A tryptophan on one of the target's helices is the most distinctive residue of the site, which also includes strands and loops bearing acidic and nonpolar side chains. The target was a nuclear transport factor 2 family protein from Actinomycetes, and the starting design was a 67-residue minibinder that met it with two helices. All structures and binding effects here are computed estimates, which experiments would have to confirm.

Target sequence: MLERDLETEDLARAAVERLRVTEVMTAYGLACDERDGTTLEQLFHPDATASYDVDGDLVGGPAIARWVPGATAHLRWQQHSLRPMRVEVAGDHATAVAYLTSHQVSFDEPGVTMMMNSRYDMELQCVDGAWRIRSLRLVVGTIEHRPVTLGSLVPDHRTEATHV

Starting binder: SDDDEKYIQFMRFMWKLYRRLWELSQELQAARASGDGPELARRIAAEIEALKAFMKESVKEFLEEMA

In silico complex, binder last:
Amino acid sequence: MLERDLETEDLARAAVERLRVTEVMTAYGLACDERDGTTLEQLFHPDATASYDVDGDLVGGPAIARWVPGATAHLRWQQHSLRPMRVEVAGDHATAVAYLTSHQVSFDEPGVTMMMNSRYDMELQCVDGAWRIRSLRLVVGTIEHRPVTLGSLVPDHRTEATHV
Amino acid sequence: SDDDEKYIQFMRFMWKLYRRLWELSQELQAARASGDGPELARRIAAEIEALKAFMKESVKEFLEEMA
């Protein structure tokens, strides 16, 4: 195998691993929005930690996967518009940064969104070929409360959260 | 489902605290902009920090009860 071919394979492998980490990051945002505890537990390392600012500090992937769907049970609508900004992979470890805009609209006040602009700082570990979040830290930058009209297809009743 | 109802009630409580935190932040901005003196701004900032600590402790206590 030529030396140039080995360098090309190394660059491709690095790019694939950055993409795989990015996919875990965006899968987290969607799993939050769907209150998908089963997917959340798969995305976290069993020993993971998460710091959610005033929404608590958690230890253990199972605990995080139970808390996140529960902590959004009062919401009629939520969305995490997550943008990965930096992903750095070194062997089986990664660090990542994402900025996000999120909206939270409660059942009690369906005409108001709590809009947050935030950052996630993440550490990930590759275990048996799968990247898992080892630590997650939420940094809330700005909060606004704004009037909204919910779309007609947004359910007016609670949907069941998914649990492991 | 009993657990789901407990989470909903707790998060309704937390939602009100989020609203209060936002209101205090607006009051702090107003106090600084108006020149009402540094003592008022300092008192509001301290209340914001106390509320944040109370919210974190409330989540911790809730999780212990649910365990």
């Amino acid at each position: 195998m030529l030396e140039r071919d080995l360098e090309t394979e190394d660059l491709a492998r690095a790019a694939v691993e950055r993409l795989r980490v990015t996919e875990v990051m965006t899968a987290y945002g969607l799993a939050c929005d769907e209150r998908d505890g089963t997917t959340l537990e798969q995305l976290f390392h069993p020993d993971a930690t998460a710091s959610y600012d005033v929404d608590g500090d958690l230890v253990g992937g199972p605990a995080i996967a139970r808390w996140v769907p529960g902590a959004t049970a009062h919401l009629r609508w939520q969305q995490h518009s997550l943008r990965p900004m930096r992903v750095e992979v070194a062997g089986d470890h990664a660090t990542a940064v994402a900025y996000l805009t999120s909206h939270q609209v409660s059942f009690d006040e369906p005409g108001v969104t709590m809009m947050m602009n935030s950052r996630y700082d993440m550490e990930l570990q590759c275990v048996d070929g799968a990247w898992r979040i080892r630590s997650l830290r939420l940094v809330v930058g700005t909060i606004e409360h704004r009037p909204v009209t919910l779309g007609s297809l947004v359910p007016d009743h609670r949907t069941e959260a998914t649990h492991v | 489902s009993d657990d789901d109802e407990k989470y909903i009630q707790f998060m309704r409580f937390m939602w009100k605290l989020y609203r209060r935190l936002w209101e205090l932040s607006q009051e702090l901005q107003a106090a600084r902009a108006s020149g009402d003196g540094p003592e008022l701004a300092r008192r509001i900032a301290a209340e914001i920090e106390a509320l944040k600590a109370f919210m974190k402790e409330s989540v911790k206590e809730f999780l212990e009860e649910m365990a």

Each variant was compared with its parent sequence, the best design up to that point.

## Variant 1: M11->G

Relative to the parent sequence, M11->G gave a better predicted binder. The methionine, in helix 1, had rested against target A71 and H74, whereas glycine only grazed H74. Binder Y7 gained a hydrogen bond to target R66, and binder W15 reached target V105, so removing bulk may have let the helix settle. The replacement was kept.

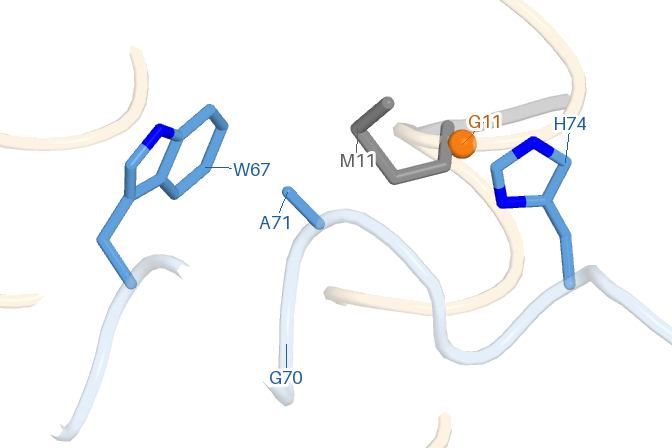
M11->G beside target W67, G70, A71 and H74, with the old side chain gray, the new one orange and target residues blue. Throughout, dashed lines are the polar contacts of just the one model drawn; only those that persist from model to model count as bonds in the text.

## Variant 2: W15->F, V59->N

With W15->F and V59->N introduced, predicted affinity fell sharply. In helix 1, phenylalanine retained target H74, L75, S106 and M114 but lost Q104, V105 and the tryptophan's hydrogen bond to E109. In helix 2, asparagine hydrogen-bonded to the target D55 backbone but gave up valine's packing against G56 and W67. The pair was discarded.

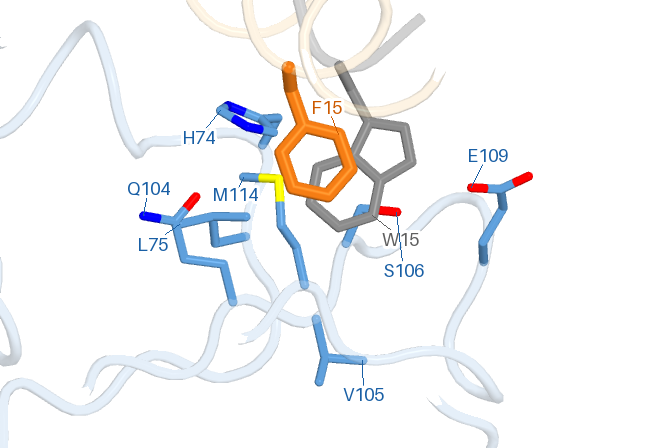
W15->F among target H74, L75, Q104, S106, E109 and M114.

## Variant 3: V59->N

V59->N was evaluated alone, and the prediction was strongly unfavorable. Valine had lain against target D55, G56 and W67, and a polar amide may have suited that patch poorly in this parent sequence. The variant could not be placed reliably on the target and was dropped.

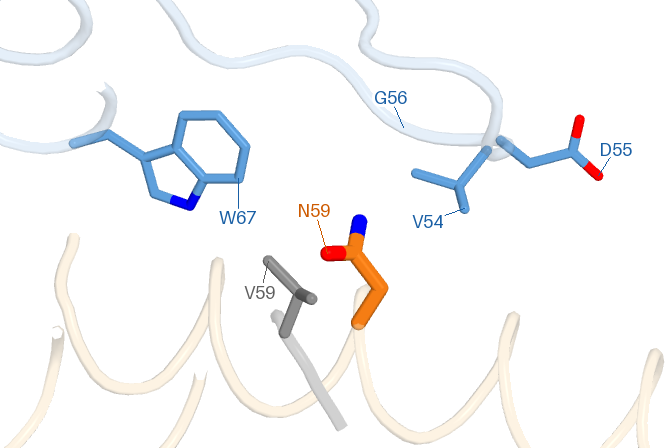
V59->N near target V54, D55, G56 and W67.

## Variant 4: Y7->W, Y18->K

Together, Y7->W and Y18->K in helix 1 made a better predicted binder. The larger ring at position 7 lost the hydrogen bond to target R66 but covered A71 as well as W67 and G70. Lysine gave up much of tyrosine's packing and formed a salt bridge with target D55 in place of a hydrogen bond, pairing opposite charges. Both were carried forward, their contributions unresolved here.

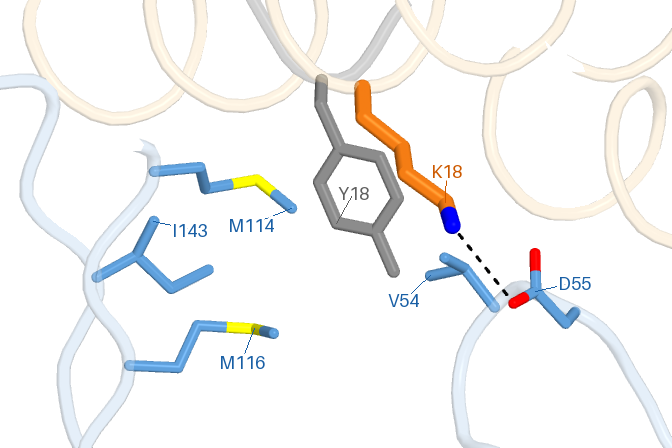
Y18->K near target V54, D55, M114 and I143.

## Variant 5: R19->P

With R19->P introduced, modelled affinity dropped steeply. Arginine had formed a salt bridge with target E109 and a hydrogen bond to H145, while proline held no lasting contact. Lacking a backbone NH, proline may also have distorted helix 1, as binder W22 lost its hydrogen bond to target I143. The parent sequence was retained.

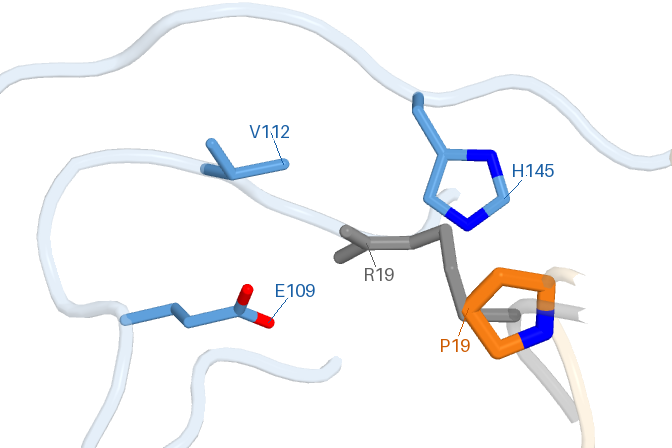
R19->P near target E109, V112 and H145.

## Variant 6: W15->F, V59->N, K60->R, L63->Q

W15->F, V59->N, K60->R and L63->Q were evaluated together, and the prediction was favorable. F15 preserved the tryptophan's packing without its hydrogen bond to target E109. Binder N59 hydrogen-bonded to target W67 and the D55 backbone, and binder Q63 to the target D57 backbone while touching L58 and W67. Position 60 made no steady contact before or after.

Amides can pair with a strand's exposed backbone, which may explain the fit. The replacements at 15 and 59 had fared badly in variant 2, so their effect apparently depended on context, perhaps Q63 or the new W7 and K18. All four were kept.

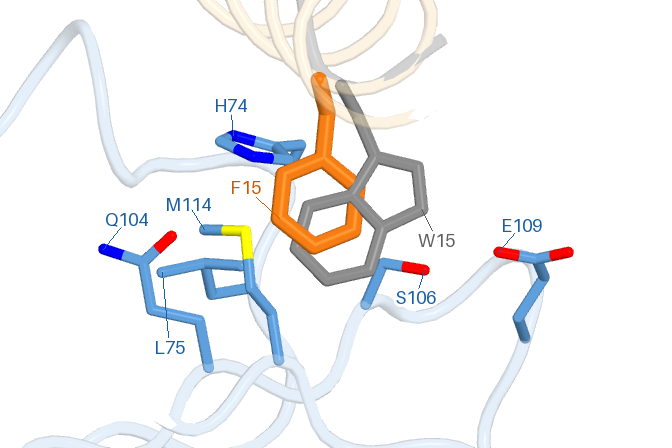
W15->F among target H74, L75, Q104, S106, E109 and M114.

## Variant 7: I8->L

Relative to the parent sequence, I8->L gave an equivalent predicted binder. This helix 1 side chain shifted from target A73 and R158 to H74, apparently an even trade, and was not adopted.

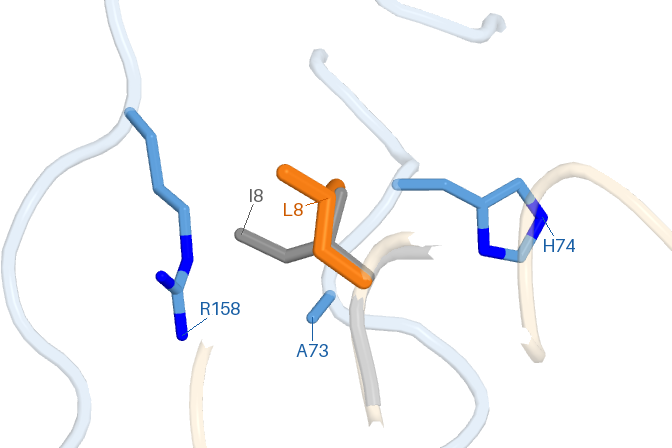
I8->L near target A73, H74 and R158.

## Variant 8: W22->S, N59->R

With W22->S and N59->R introduced, computed affinity fell sharply. Serine was too short to reproduce the tryptophan's packing against target I143 and H145, and the hydrogen bond to the I143 backbone disappeared. Arginine bonded to the backbone of target D55 and D57 but no longer to W67, while binder Q63 lost its own bond to target D57. Either replacement could have been responsible, and neither was kept.

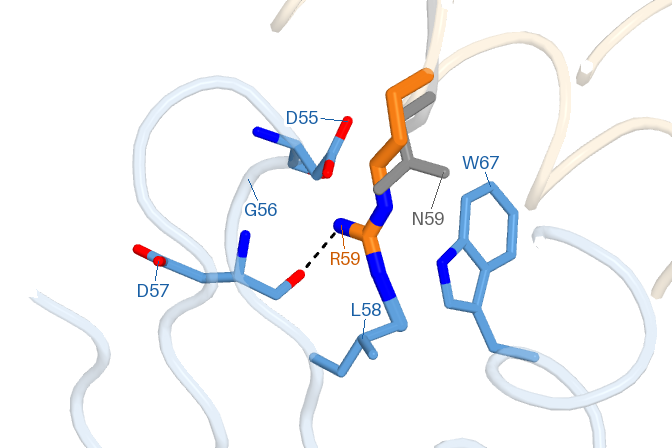
N59->R near target D55, G56, D57, L58 and W67.

## Variant 9: F54->K

F54->K was predicted to be neutral for binding. Neither side chain at this helix 2 position engaged the target steadily, which probably explains why so large a chemical change was tolerated. The parent sequence stood.

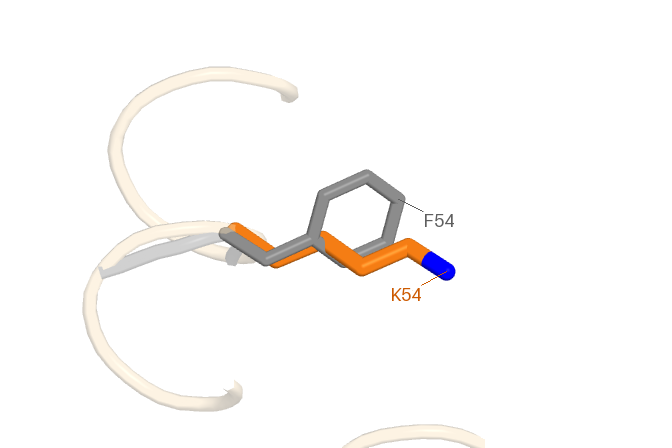
F54->K, with no target residue close enough to draw.

## Variant 10: I8->L, P38->E

Combining I8->L and P38->E produced a binder predicted to match the parent sequence. Leucine exchanged target A73 for H74 and retained R158, while position 38, in helix 2, stayed out of contact. Neither was carried forward.

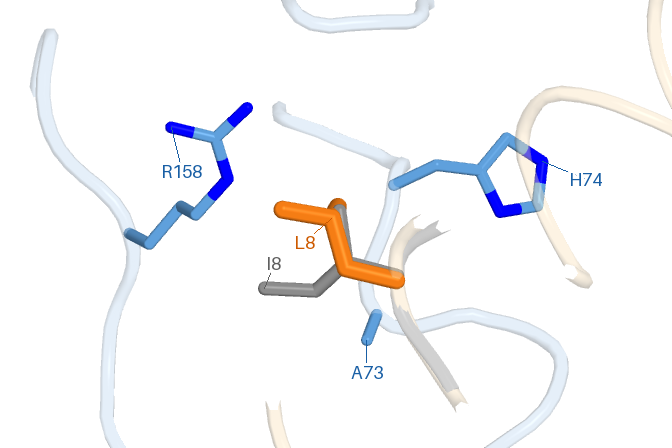
I8->L beside target A73, H74 and R158.

## Variant 11: W7->S, F15->Y

With W7->S and F15->Y introduced, predicted affinity fell. Tryptophan had spanned target R66, W67, G70 and A71, but serine reached only G70. Tyrosine lost phenylalanine's contacts with target L75 and Q104, perhaps to accommodate its hydroxyl. Either loss of packing could have mattered, and the pair was dropped.

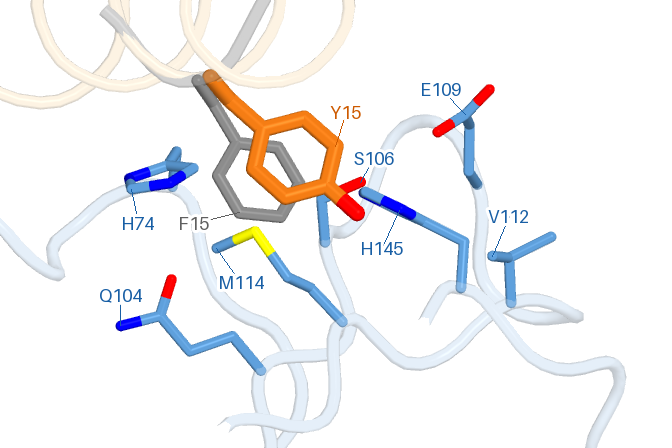
F15->Y among target H74, Q104, S106, E109 and M114.

## Variant 12: R12->I

R12->I was assessed for its effect on binding, and the prediction was unfavorable. Isoleucine in helix 1 still touched target D108 but could not form arginine's salt bridge, leaving a hydrocarbon against an acidic residue. Binder Q63 also lost its hydrogen bond to target D57. Arginine was retained.

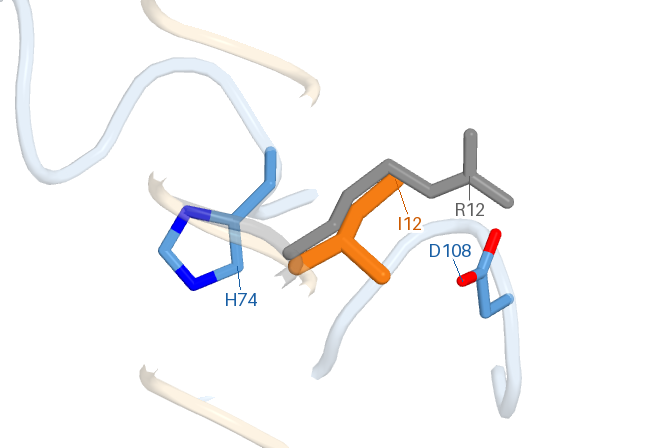
R12->I near target H74 and D108.

## Variant 13: I8->A, R12->Y, R19->L, M55->F

Together, I8->A, R12->Y, R19->L and M55->F made a far poorer predicted binder, with no reliable placement on the target. Removing the arginines that had paired with target D108 and E109 was a plausible cause, although a smaller residue by target A73 or a bulkier one by target V54 may have contributed. None was kept.

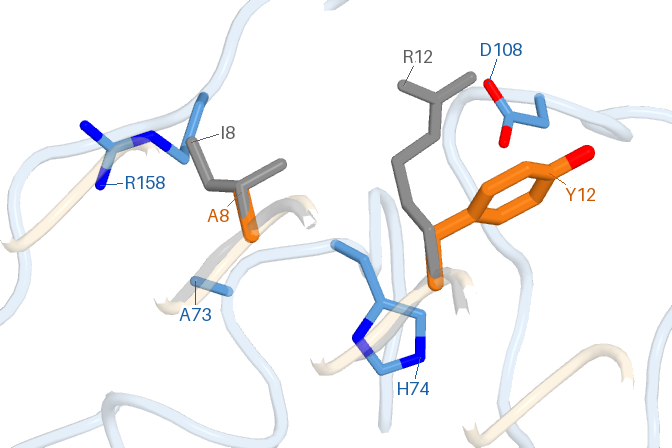
R12->Y and I8->A, laid onto the parent sequence's pose, near target A73, H74, D108 and R158.

## Variant 14: E27->Q

With E27->Q introduced, modelled affinity held steady. This helix 1 position had no persistent target contact with or without its charge, and the parent sequence was unchanged.

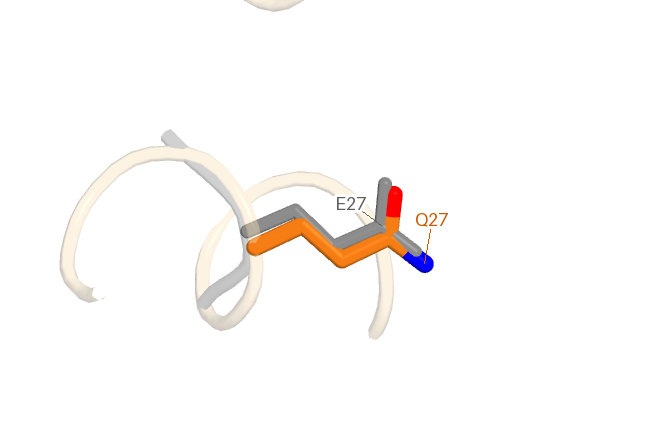
E27->Q, with no target residue near enough to show.

## Variant 15: R19->P

R19->P was evaluated in the newer parent sequence, and the prediction was strongly unfavorable. Proline merely brushed target H145, losing the hydrogen bond there and the salt bridge to E109. As in variant 5, lost contacts could not be separated from possible helix strain. Arginine stayed.

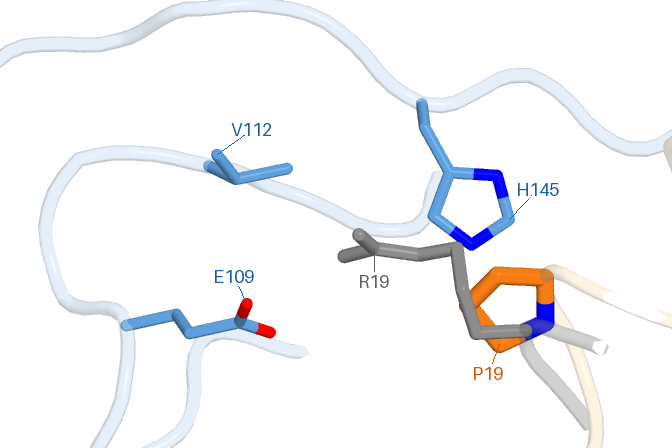
R19->P beside target E109, V112 and H145.

## Variant 16: I8->T

Relative to the parent sequence, I8->T gave a comparable predicted binder. Threonine met target H74 instead of A73 and R158, suggesting that this position also accepted a smaller, more polar residue. It was not adopted.

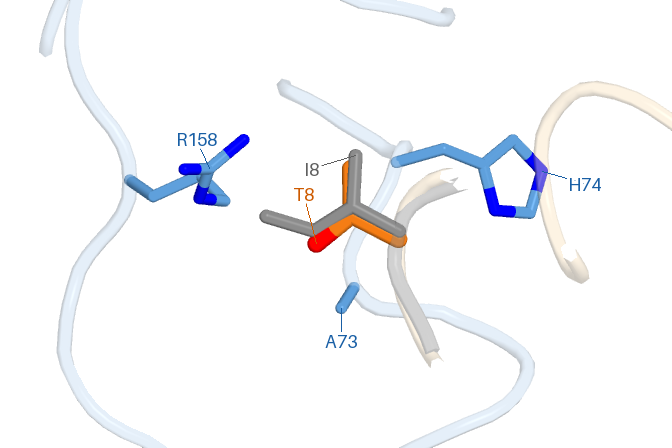
I8->T near target A73, H74 and R158.

## Variant 17: I8->L, I44->L

With I8->L and I44->L introduced, computed affinity stayed about level. L8 again lay against target H74 and R158, and position 44 in helix 2 remained outside the interface. Both isoleucines were retained.

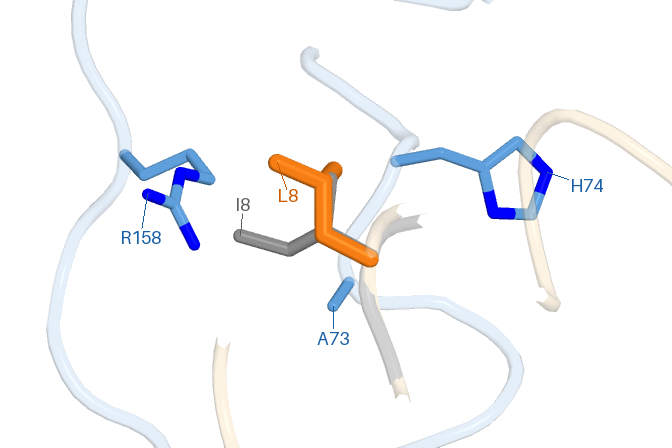
I8->L alongside target A73, H74 and R158.

## Variant 18: K18->Y

The reversion K18->Y was predicted to be strongly unfavorable for binding. Tyrosine added packing against target M114 but reduced the D55 salt bridge to a hydrogen bond. Binder R19 and N59 also lost their hydrogen bonds to target H145 and W67, respectively. This isolated the value of lysine in this parent sequence, probably owing to its charge, and it was kept.

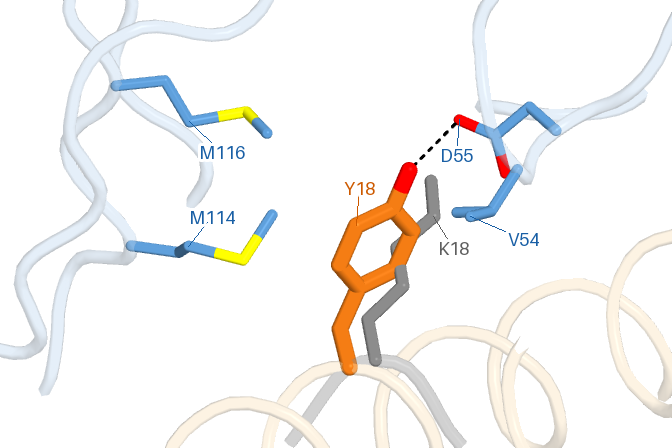
K18->Y near target V54, D55, M114 and M116.

## Variant 19: M14->F

Relative to the parent sequence, M14->F made a poorer predicted binder. Methionine in helix 1 had scarcely reached target D55, whereas phenylalanine pressed against V54 and D55. Binder N59, however, lost its packing against target D55 and W67, so the ring may have crowded it aside. The replacement was dropped.

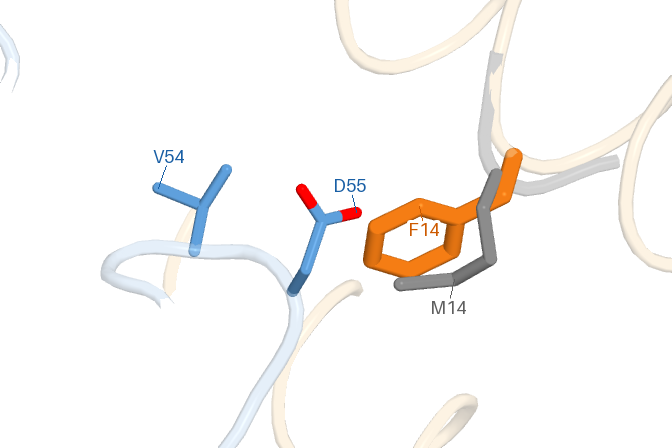
M14->F near target V54 and D55.

## The resulting design

Variant 6 was the best design overall and was predicted to bind far better than the starting binder. It carried Y7->W, M11->G, W15->F, Y18->K, V59->N, K60->R and L63->Q.

Final sequence: SDDDEKWIQFGRFMFKLKRRLWELSQELQAARASGDGPELARRIAAEIEALKAFMKESNREFQEEMA

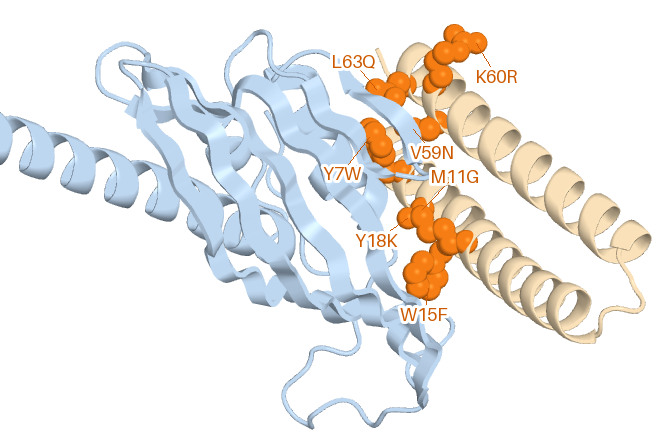
The final complex, with the target pale blue, the binder pale orange and side chains that differ from the start as orange spheres.

The predictions favored positive charges along helix 1, with binder R12, K18 and R19 meeting target D108, D55 and E109, respectively. They also favored aromatic packing: binder W7 on the target helix around W67, binder F15 by target L75 and M114, and binder W22 on target I143 and H145. In helix 2, the amides of N59 and Q63 suited the backbone of target D55 and D57. Support for these rings and amides came from combined replacements, and N59 alone fared badly in an earlier parent sequence.

Glycine was preferred to methionine at binder position 11, while positions 8, 27, 38, 44 and 54 tolerated some change. The predictions argued against proline at 19, aromatic bulk at 14 or 18, removal of the interface's positive charges, and combinations that cut W7 or W22 down to serine.